# Mutational analysis of a minibinder against a curlin repeat protein

The target is a curlin associated repeat-containing protein from Oceanomicrobium pacificus, or possibly one domain of it. The binding site lies mostly on β-strands, where glycine, alanine, serine and threonine sit among larger hydrophobic residues. All structures and binding outcomes described here are computed predictions, and none comes from an experiment.

Target sequence: MKKFALTAVLATVIAGGAMAQNVSVVEQFGLGNAQATNQSGATAHGTYWTGSNTAYTGQLGIANISVTNQAGSNTAGTVQIGAFNGSMTNQYGAGNAAATLQVGIAGHQSSTSQVGHGNVSLTTQTD

Starting binder sequence: SSKYNITINEDGDLVVNVDLNGKASSAELRLAIIYLKRMIRFFEKQAKKMTGEEQKEQRKSTERLIVGLKEVLKKFEEELKNQ

Modelled complex:
């Protein structure tokens, strides 16, 4: 008999200060996929609570290209499944959130630019 | 599966030939669903860490994005079911 040991990671949400760290996860599978992720905090204030960008990039297939640039405190995701998909995401400010989903071989191209705060964008491109 | 090939023409150039009538296959949709779910779970995990007052707007926008991503996920799952 197979048992799944559920390890509960105690995620205690403690009311406290912001974490000033950038997080990027990149998963690439296939041939010739390329990505660049650049993350910087909005300002240097002499505290460690500035600048917190979150990025995810998933590329599965052939010759998909993704560029993500984040300055400030922003969230970005890119998923490219197939071939010849291109994506560029630029975020400058606080609380901008964007995701780009590209599926197929038609060579979808996307460019998202968010300047300011609280802007939300979702782009879906399929064949 | 995707349909394309790579050939070398008479001048020695690398040419990528793409079948423009290709549609997202059930395999491509299944992979898109898997990776979309992975991205959603990652964003959910990160949003839970956005507990500071200065992260409130980012958390709100991230949660709004997650809602939209889940709607796209549902549409992809319905499309796969109809193939």
């Amino acid at each position: 008999m197979k048992k799944f040991a559920l390890t509960a990671v105690l995620a205690t949400v403690i009311a406290g200060g912001a974490m000033a760290q950038n997080v990027s996860v990149v998963e690439q599978f296939g041939l010739g996929n390329a990505q660049a992720t650049n993350q910087s905090g909005a300002t240097a204030h002499g505290t460690y609570w500035t600048g917190s960008n979150t990025a995810y990039t998933g590329q599965l297939g052939i010759a998909n290209i993704s560029v993500t640039n984040q300055a400030g405190s922003n969230t970005a995701g890119t998923v490219q499944i197939g071939a010849f998909n291109g994506s560029m995401t630029n975020q400058y400010g606080a609380g901008n959130a964007a995701a780009t989903l590209q599926v197929g071989i038609a060579g979808h191209q996307s460019s998202t630019s968010q300047v300011g705060h609280g802007n939300v964008s979702l782009t879906t491109q399929t064949d | 599966s995707s349909k394309y090939n790579i050939t070398i023409n008479e001048d020695g150039d690398l040419v990528v030939n793409v079948d423009l009538n290709g549609k997202a296959s059930s395999a491509e949709l299944r992979l898109a669903i898997i990776y979309l779910k992975r991205m959603i779970r990652f964003f959910e995990k990160q949003a839970k860490k956005m507990t500071g007052e200065e992260q409130k707007e980012q958390r709100k926008s991230t949660e709004r994005l997650i809602v939209g991503l889940k709607e796209v996920l549902k549409k992809f799952e319905e499309e796969l079911k109809n193939q």

The 83-residue binder initially meets the target mainly through two helices. Each variant is compared with the baseline, the best design up to that point, and its mutations are kept only where stated. Mutations are always in the binder, and target residues are identified as such.

## 1. A24E and F43L

Loop residue A24 grazes target V103 and D127, while F43 in helix 1 rests on target T54, Y56 and T75 to G77. The variant is predicted to be neutral. L43 makes only light contact, and E24 approaches the like-charged target D127. New packing by binder F42, T62 and L69 may offset these drawbacks.

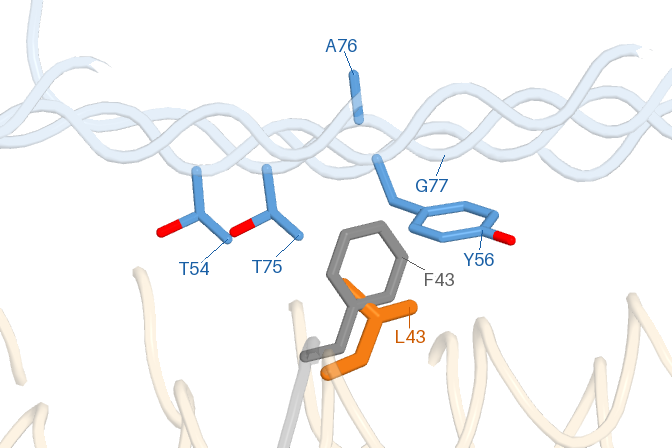
F43L near target T54, Y56 and T75 to G77, with the old side chain in gray, the new one in orange and target residues in blue. The close-ups each come from a single predicted structure, whose polar contacts are dashed; a bond that most other predictions lack is treated as absent in the text.

## 2. K23Y and S61A

K23, in a loop, brushes target D127, and S61 in helix 2 hydrogen-bonds to the backbone of target G95. The predicted effect is neutral. Y23 has no persistent contact, A61 gives up the hydrogen bond, and binder E57 loses contacts with target H117 and G118. The serine hydroxyl therefore appears dispensable.

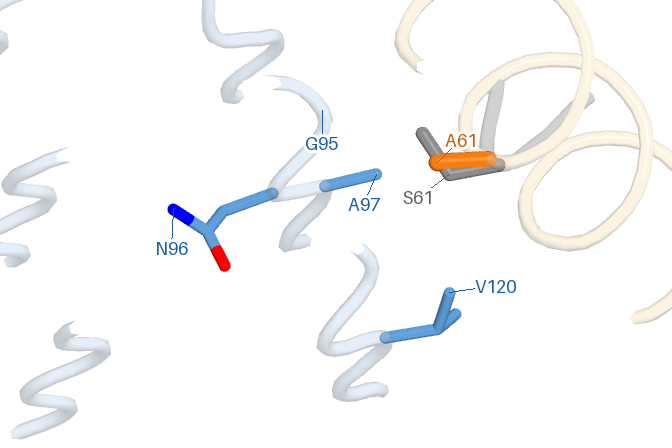
S61A beside target G95, N96, A97 and V120.

## 3. K45E, Q58D and R64K

Q58 in helix 2 hydrogen-bonds to target S73 and T75 and to the backbone of target S52 and N74. R64 skims target V120, and K45 in helix 1 has no regular partner. Together the mutations are predicted to be deleterious. K64 packs against target V120 and E45 stays free, while D58 bonds only to target S73 and the G95 backbone. The shorter, charged aspartate probably cannot reproduce the glutamine's network, although its effect is not isolated.

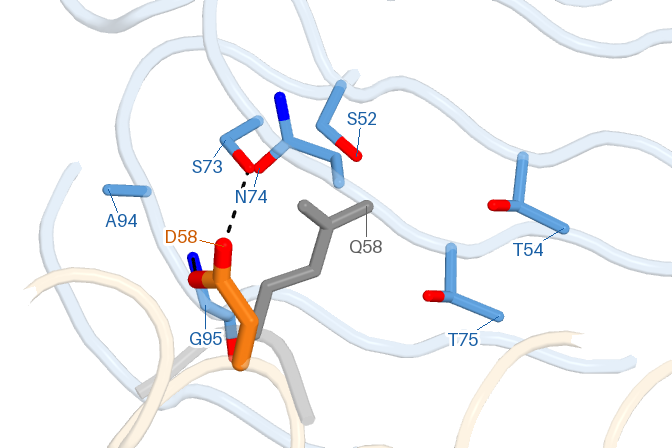
Q58D among target S52, S73, N74, T75 and G95.

## 4. K48E and E54G

Neither K48 in helix 1 nor E54 in helix 2 contacts the target consistently. Replacing both is predicted to be neutral. E48 remains unengaged and G54 just reaches target T50, suggesting that these positions contribute little in this pose.

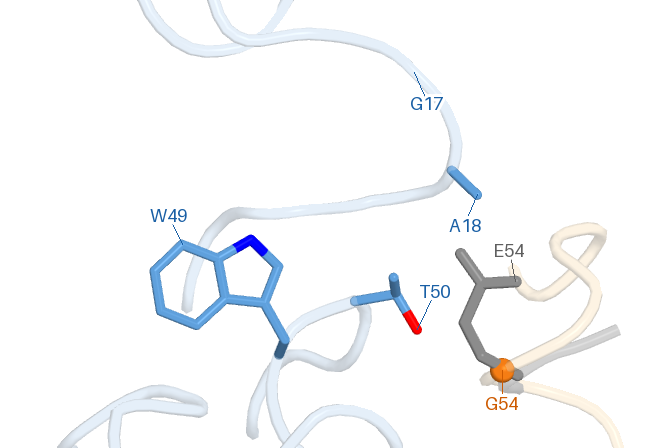
E54G near target G17, A18, W49 and T50.

## 5. Q55R and G68S

Both positions lie in helix 2, where Q55 lightly contacts target M19 and S52, and G68 grazes target L122. This pair is predicted to be neutral. R55 gains a hydrogen bond to target S52, and S68 stays marginal. Binder T62 gains packing as F43 loses some, so the small changes may cancel.

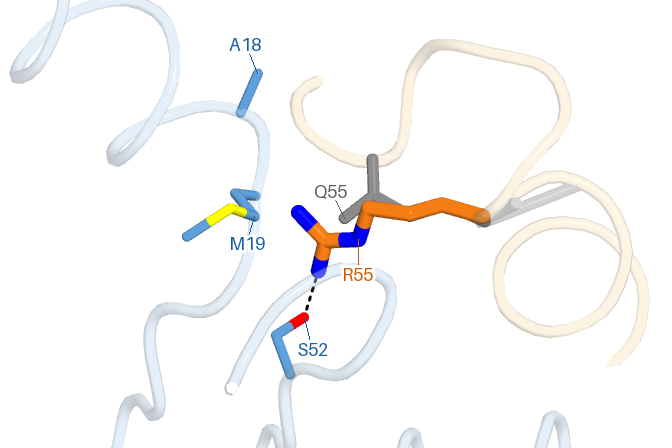
Q55R beside target A18, M19 and S52.

## 6. E28R, Q46K and S61N

In helix 1, E28 skirts target I81, G82 and V103 to I105, and Q46 rests on target T54. S61 bonds to the target G95 backbone. The combination is predicted to be strongly deleterious. R28 remains loosely engaged and K46 adds contact with target V23. N61 extends to target G118 and V120, with which binder E57 and L65 respectively lose a hydrogen bond and packing. The larger residue may displace its neighbors, though the new positive charges could also contribute.

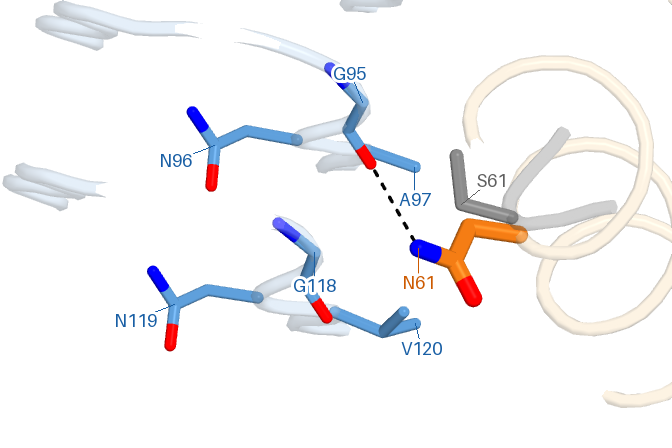
S61N between target G95 to A97 and G118 to V120.

## 7. S61D and V72I

S61 again starts from its bond to target G95, while V72, farther along helix 2, lies against target L101. A strongly deleterious effect is predicted. I72 moves onto target L122, and D61 presses against target G95, G118 and V120 without a hydrogen bond. Binder E57 and L65 lose contacts much as in variant 6. Since alanine is tolerated at position 61, crowding is a likelier cause than the missing bond.

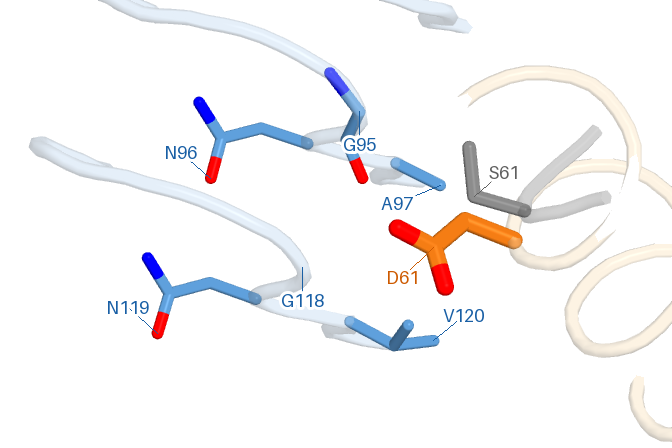
S61D near target G95, G118 and V120.

## 8. Y35L, E57N and L65E

Y35 in helix 1 contacts target L60 and I81. In helix 2, E57 hydrogen-bonds to target H117 and G118, and L65 covers target A97 to A99 and V120. The variant is predicted to be deleterious. L35 packs against target G58, V79 and I81, N57 loses the hydrogen bonds, and E65 retains only the alanine patch. Burying a carboxylate against alanines is probably costly, but the mutations cannot be separated.

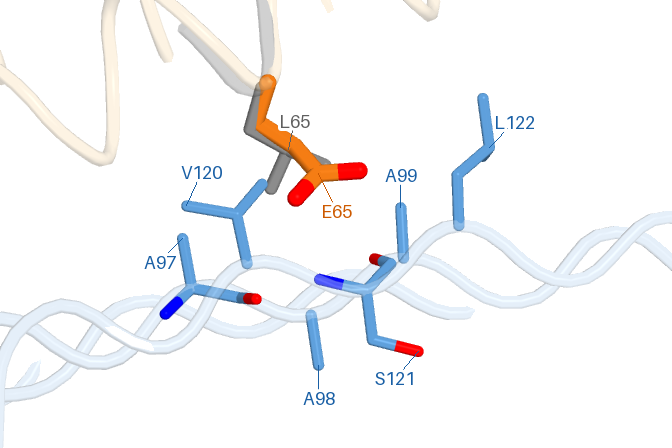
L65E over target A97 to A99 and V120 to L122.

## 9. V18F, Q58T and L65Y

V18 in strand 2 contacts target I105, Q58 holds its polar network around target S73, and L65 occupies the target's alanine patch. These mutations are predicted to be strongly deleterious. No reliable binding arrangement emerges, so new contacts cannot be assigned. One possibility is that tyrosine is too bulky for the space beneath helix 2.

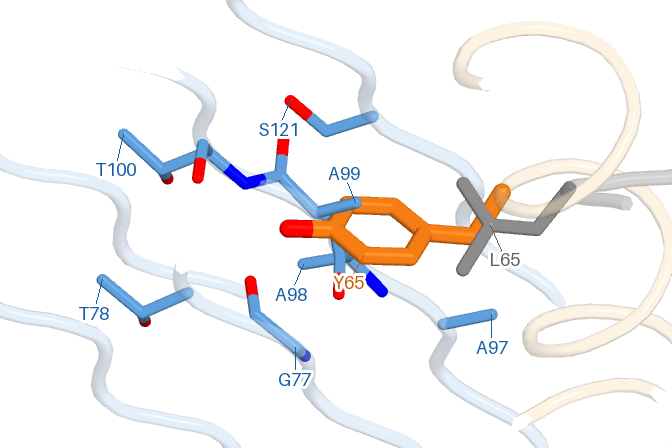
L65Y near target G77 and A97 to A99, with the variant superimposed on the earlier design's pose.

## 10. I6E and E28M

I6 in strand 1 makes no lasting contact, and E28 sits at the fringe of target I81, G82 and V103 to I105. The pair is predicted to be beneficial and becomes the baseline. The binder shifts, with M28 packing against target G104 and E6 still unengaged. Methionine plausibly suits this nonpolar region better than glutamate, although either mutation could drive the shift.

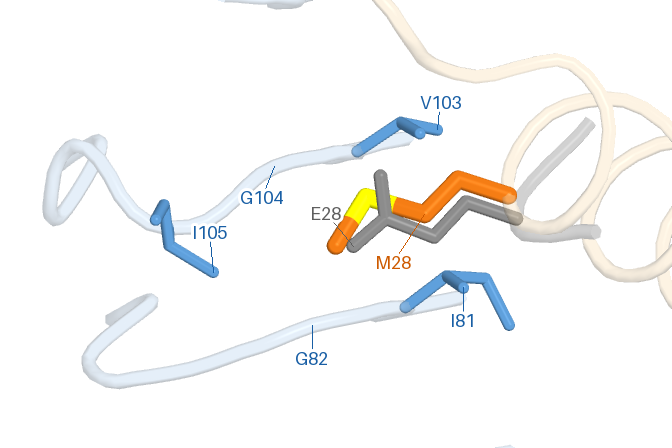
E28M beside target I81, G82 and V103 to I105.

## 11. S1R, Y4Q and L65Y

In the new baseline, terminal S1 has no stable partner, Y4 in strand 1 brushes target Q125, and L65 still covers target A97 to A99 and V120. The predicted effect is strongly deleterious, and the binder cannot be placed with confidence. L65Y is shared with variant 9, which strengthens the suspicion that a ring fits poorly there.

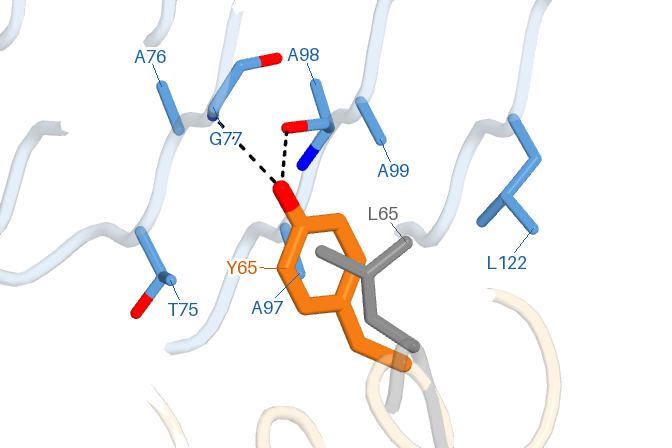
L65Y near target T75 to G77, A97 to A99 and L122.

## 12. K23R, Q58H and L65H

K23 lightly contacts target D127, Q58 bonds to target S52 and S73 to T75, and L65 lies on the target's alanine patch. This variant is predicted to be strongly deleterious. Its pose is too uncertain to interpret. A rigid, polar ring at position 65 may be responsible, but disruption at position 58 is also possible.

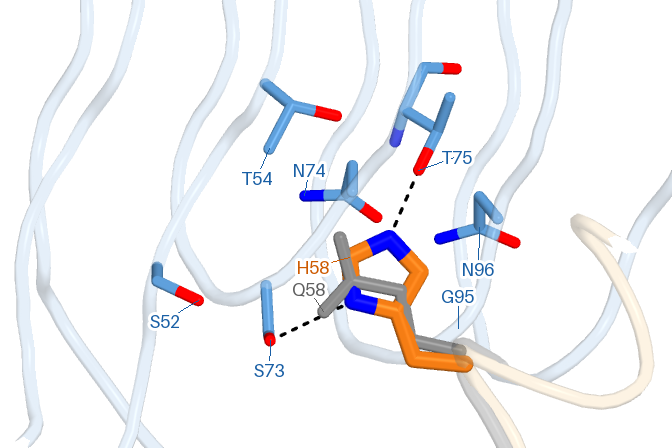
Q58H among target S52, T54, S73 to T75 and G95.

## 13. D13Q, L14T and Y35F

Loop residue D13 has no persistent contact, L14 in strand 2 rests on target V120, and Y35 now meets target F29, V79 and I81. The mutations are predicted to be beneficial and are carried into the baseline.

F35 adds packing against target G58 and L60. T14 only grazes target V120, but the Q13 backbone bonds to target N119 and V120, and binder T7 and N9 gain backbone pairing along target S113 and V115. Removing the tyrosine hydroxyl may improve the hydrophobic fit, while the other mutations may help the strands align. Their individual contributions are unresolved.

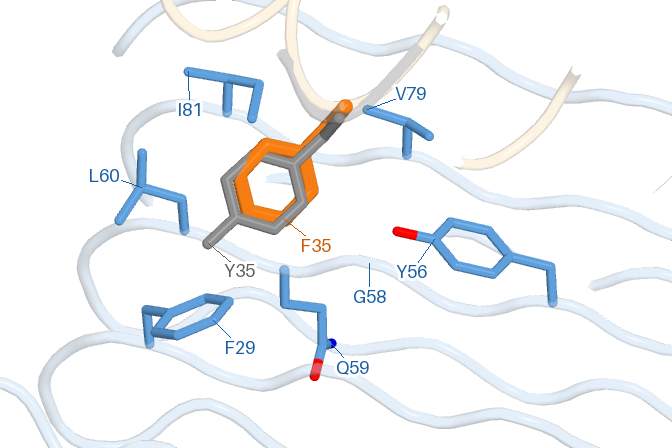
Y35F among target F29, G58, L60, V79 and I81.

## 14. Q13L, V18T and Q58Y

Q13 bonds through its backbone to target N119 and V120, V18 now contacts target T124, and Q58 retains its polar network. The outcome is predicted to be neutral. L13 and T18 make only slight contact, whereas Y58 hydrogen-bonds to target S52 and T54 and packs against target S73 and N74. Position 58 apparently accepts a large residue that supplies alternative bonds.

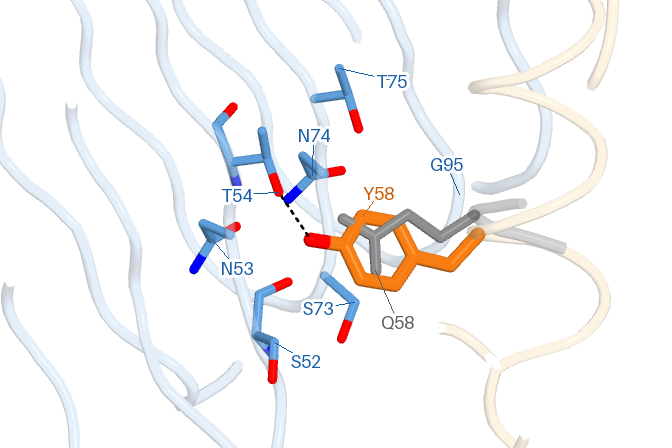
Q58Y beside target S52 to T54 and S73 to T75.

## 15. N5A, T14P and Q46D

N5 in strand 1 pairs with the backbone of target Q109 and S111, T14 skims target V120, and Q46 contacts target T54. The set is predicted to be deleterious. D46 gains a hydrogen bond to target T54, but A5 disengages, and binder K3, Y4 and T7 lose contacts along the same target strand. Alanine can still form backbone bonds, so the loss may be indirect, perhaps through proline distorting strand 2.

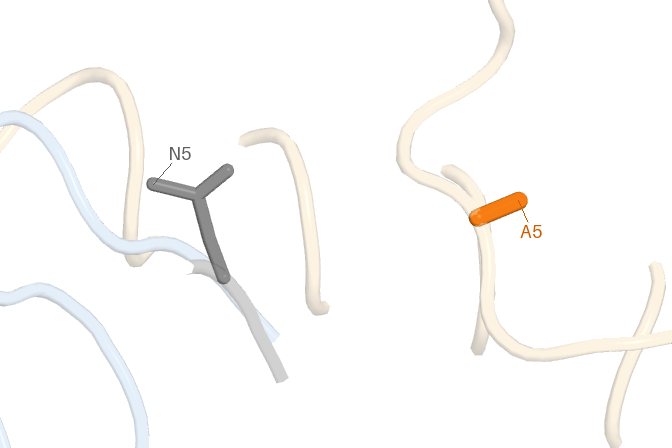
N5A with the old binder superimposed on the new pose and no target residue close enough to be drawn.

## 16. L20F, M39Q and L65F

Loop residue L20 grazes target T124 and T126, M39 in helix 1 lies on target Y56, G77 and V79, and L65 covers the target's alanine patch. The mutations are predicted to be strongly deleterious, leaving no dependable pose. Phenylalanine lacks tyrosine's hydroxyl, so ring bulk is a plausible common problem at position 65. Introducing a polar amide at position 39 may add to it.

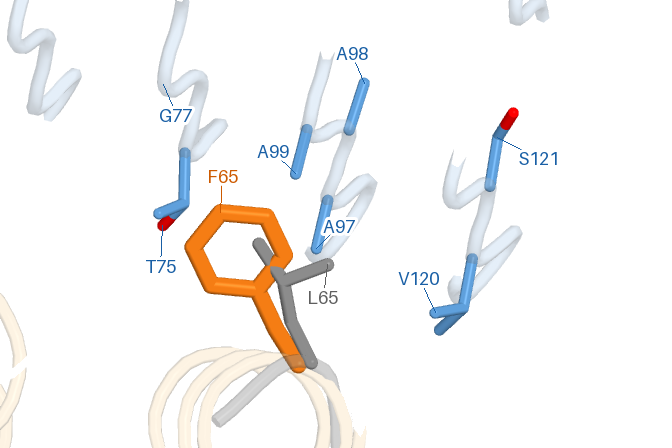
L65F near target G77, A97 to A99 and V120.

## 17. D19Q and N21G

D19 in strand 2 pairs with the backbone of target T124 and T126, and loop residue N21 brushes target T126 and D127. The variant is predicted to be neutral. Q19 keeps the pairing and adds a hydrogen bond to target Q125, while G21 forms backbone bonds with target T126 and D127. Binder D11 loses its bond to target H117. The contacts do not readily explain why these gains bring no advantage.

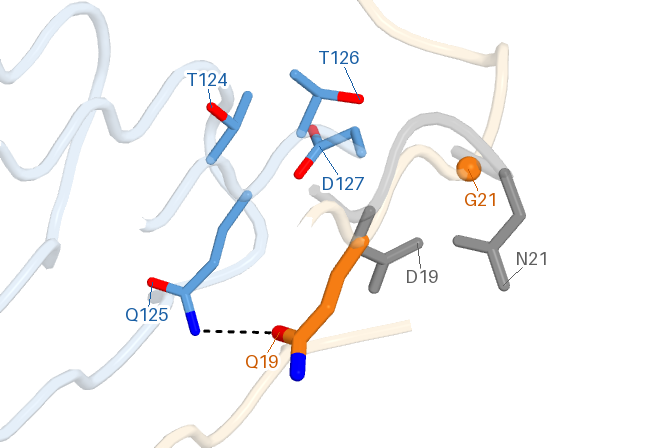
D19Q and N21G alongside target T124 to D127.

## The resulting design

The best design is variant 13, which carries I6E, D13Q, L14T, E28M and Y35F and is predicted to be far better than the starting binder.

Final sequence: SSKYNETINEDGQTVVNVDLNGKASSAMLRLAIIFLKRMIRFFEKQAKKMTGEEQKEQRKSTERLIVGLKEVLKKFEEELKNQ

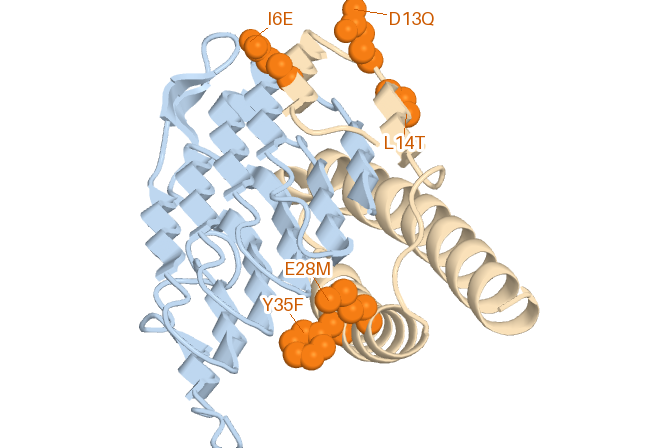
The final complex, with the target in pale blue, the binder in pale orange and side chains that differ from the start as orange spheres.

## What the predictions favor

The predictions favor a binder that lays hydrophobic helices across the target's sheet and pairs its own strands with the target's. Binder N5, T7 and N9 run along target Q109 to V115, and binder V15, N17 and D19 along target V120 to T126. These are backbone bonds, so they probably require strand-compatible residues more than particular side chains.

On the helices, binder F35, M39, F42, L65 and F76 provide nonpolar packing, and R38 forms a salt bridge with target E27. Methionine at 28 and phenylalanine at 35 both accompany predicted gains, while position 43 tolerates leucine. Position 58 appears to suit a long hydrogen-bonding residue such as glutamine or tyrosine, position 61 a small one such as serine or alanine, and position 65 leucine.

The predictions disfavor rings or glutamate at 65 and asparagine or aspartate at 61, with weaker evidence against aspartate at 58 and proline at 14. Each of these preferences is inferred from variants that combine several mutations.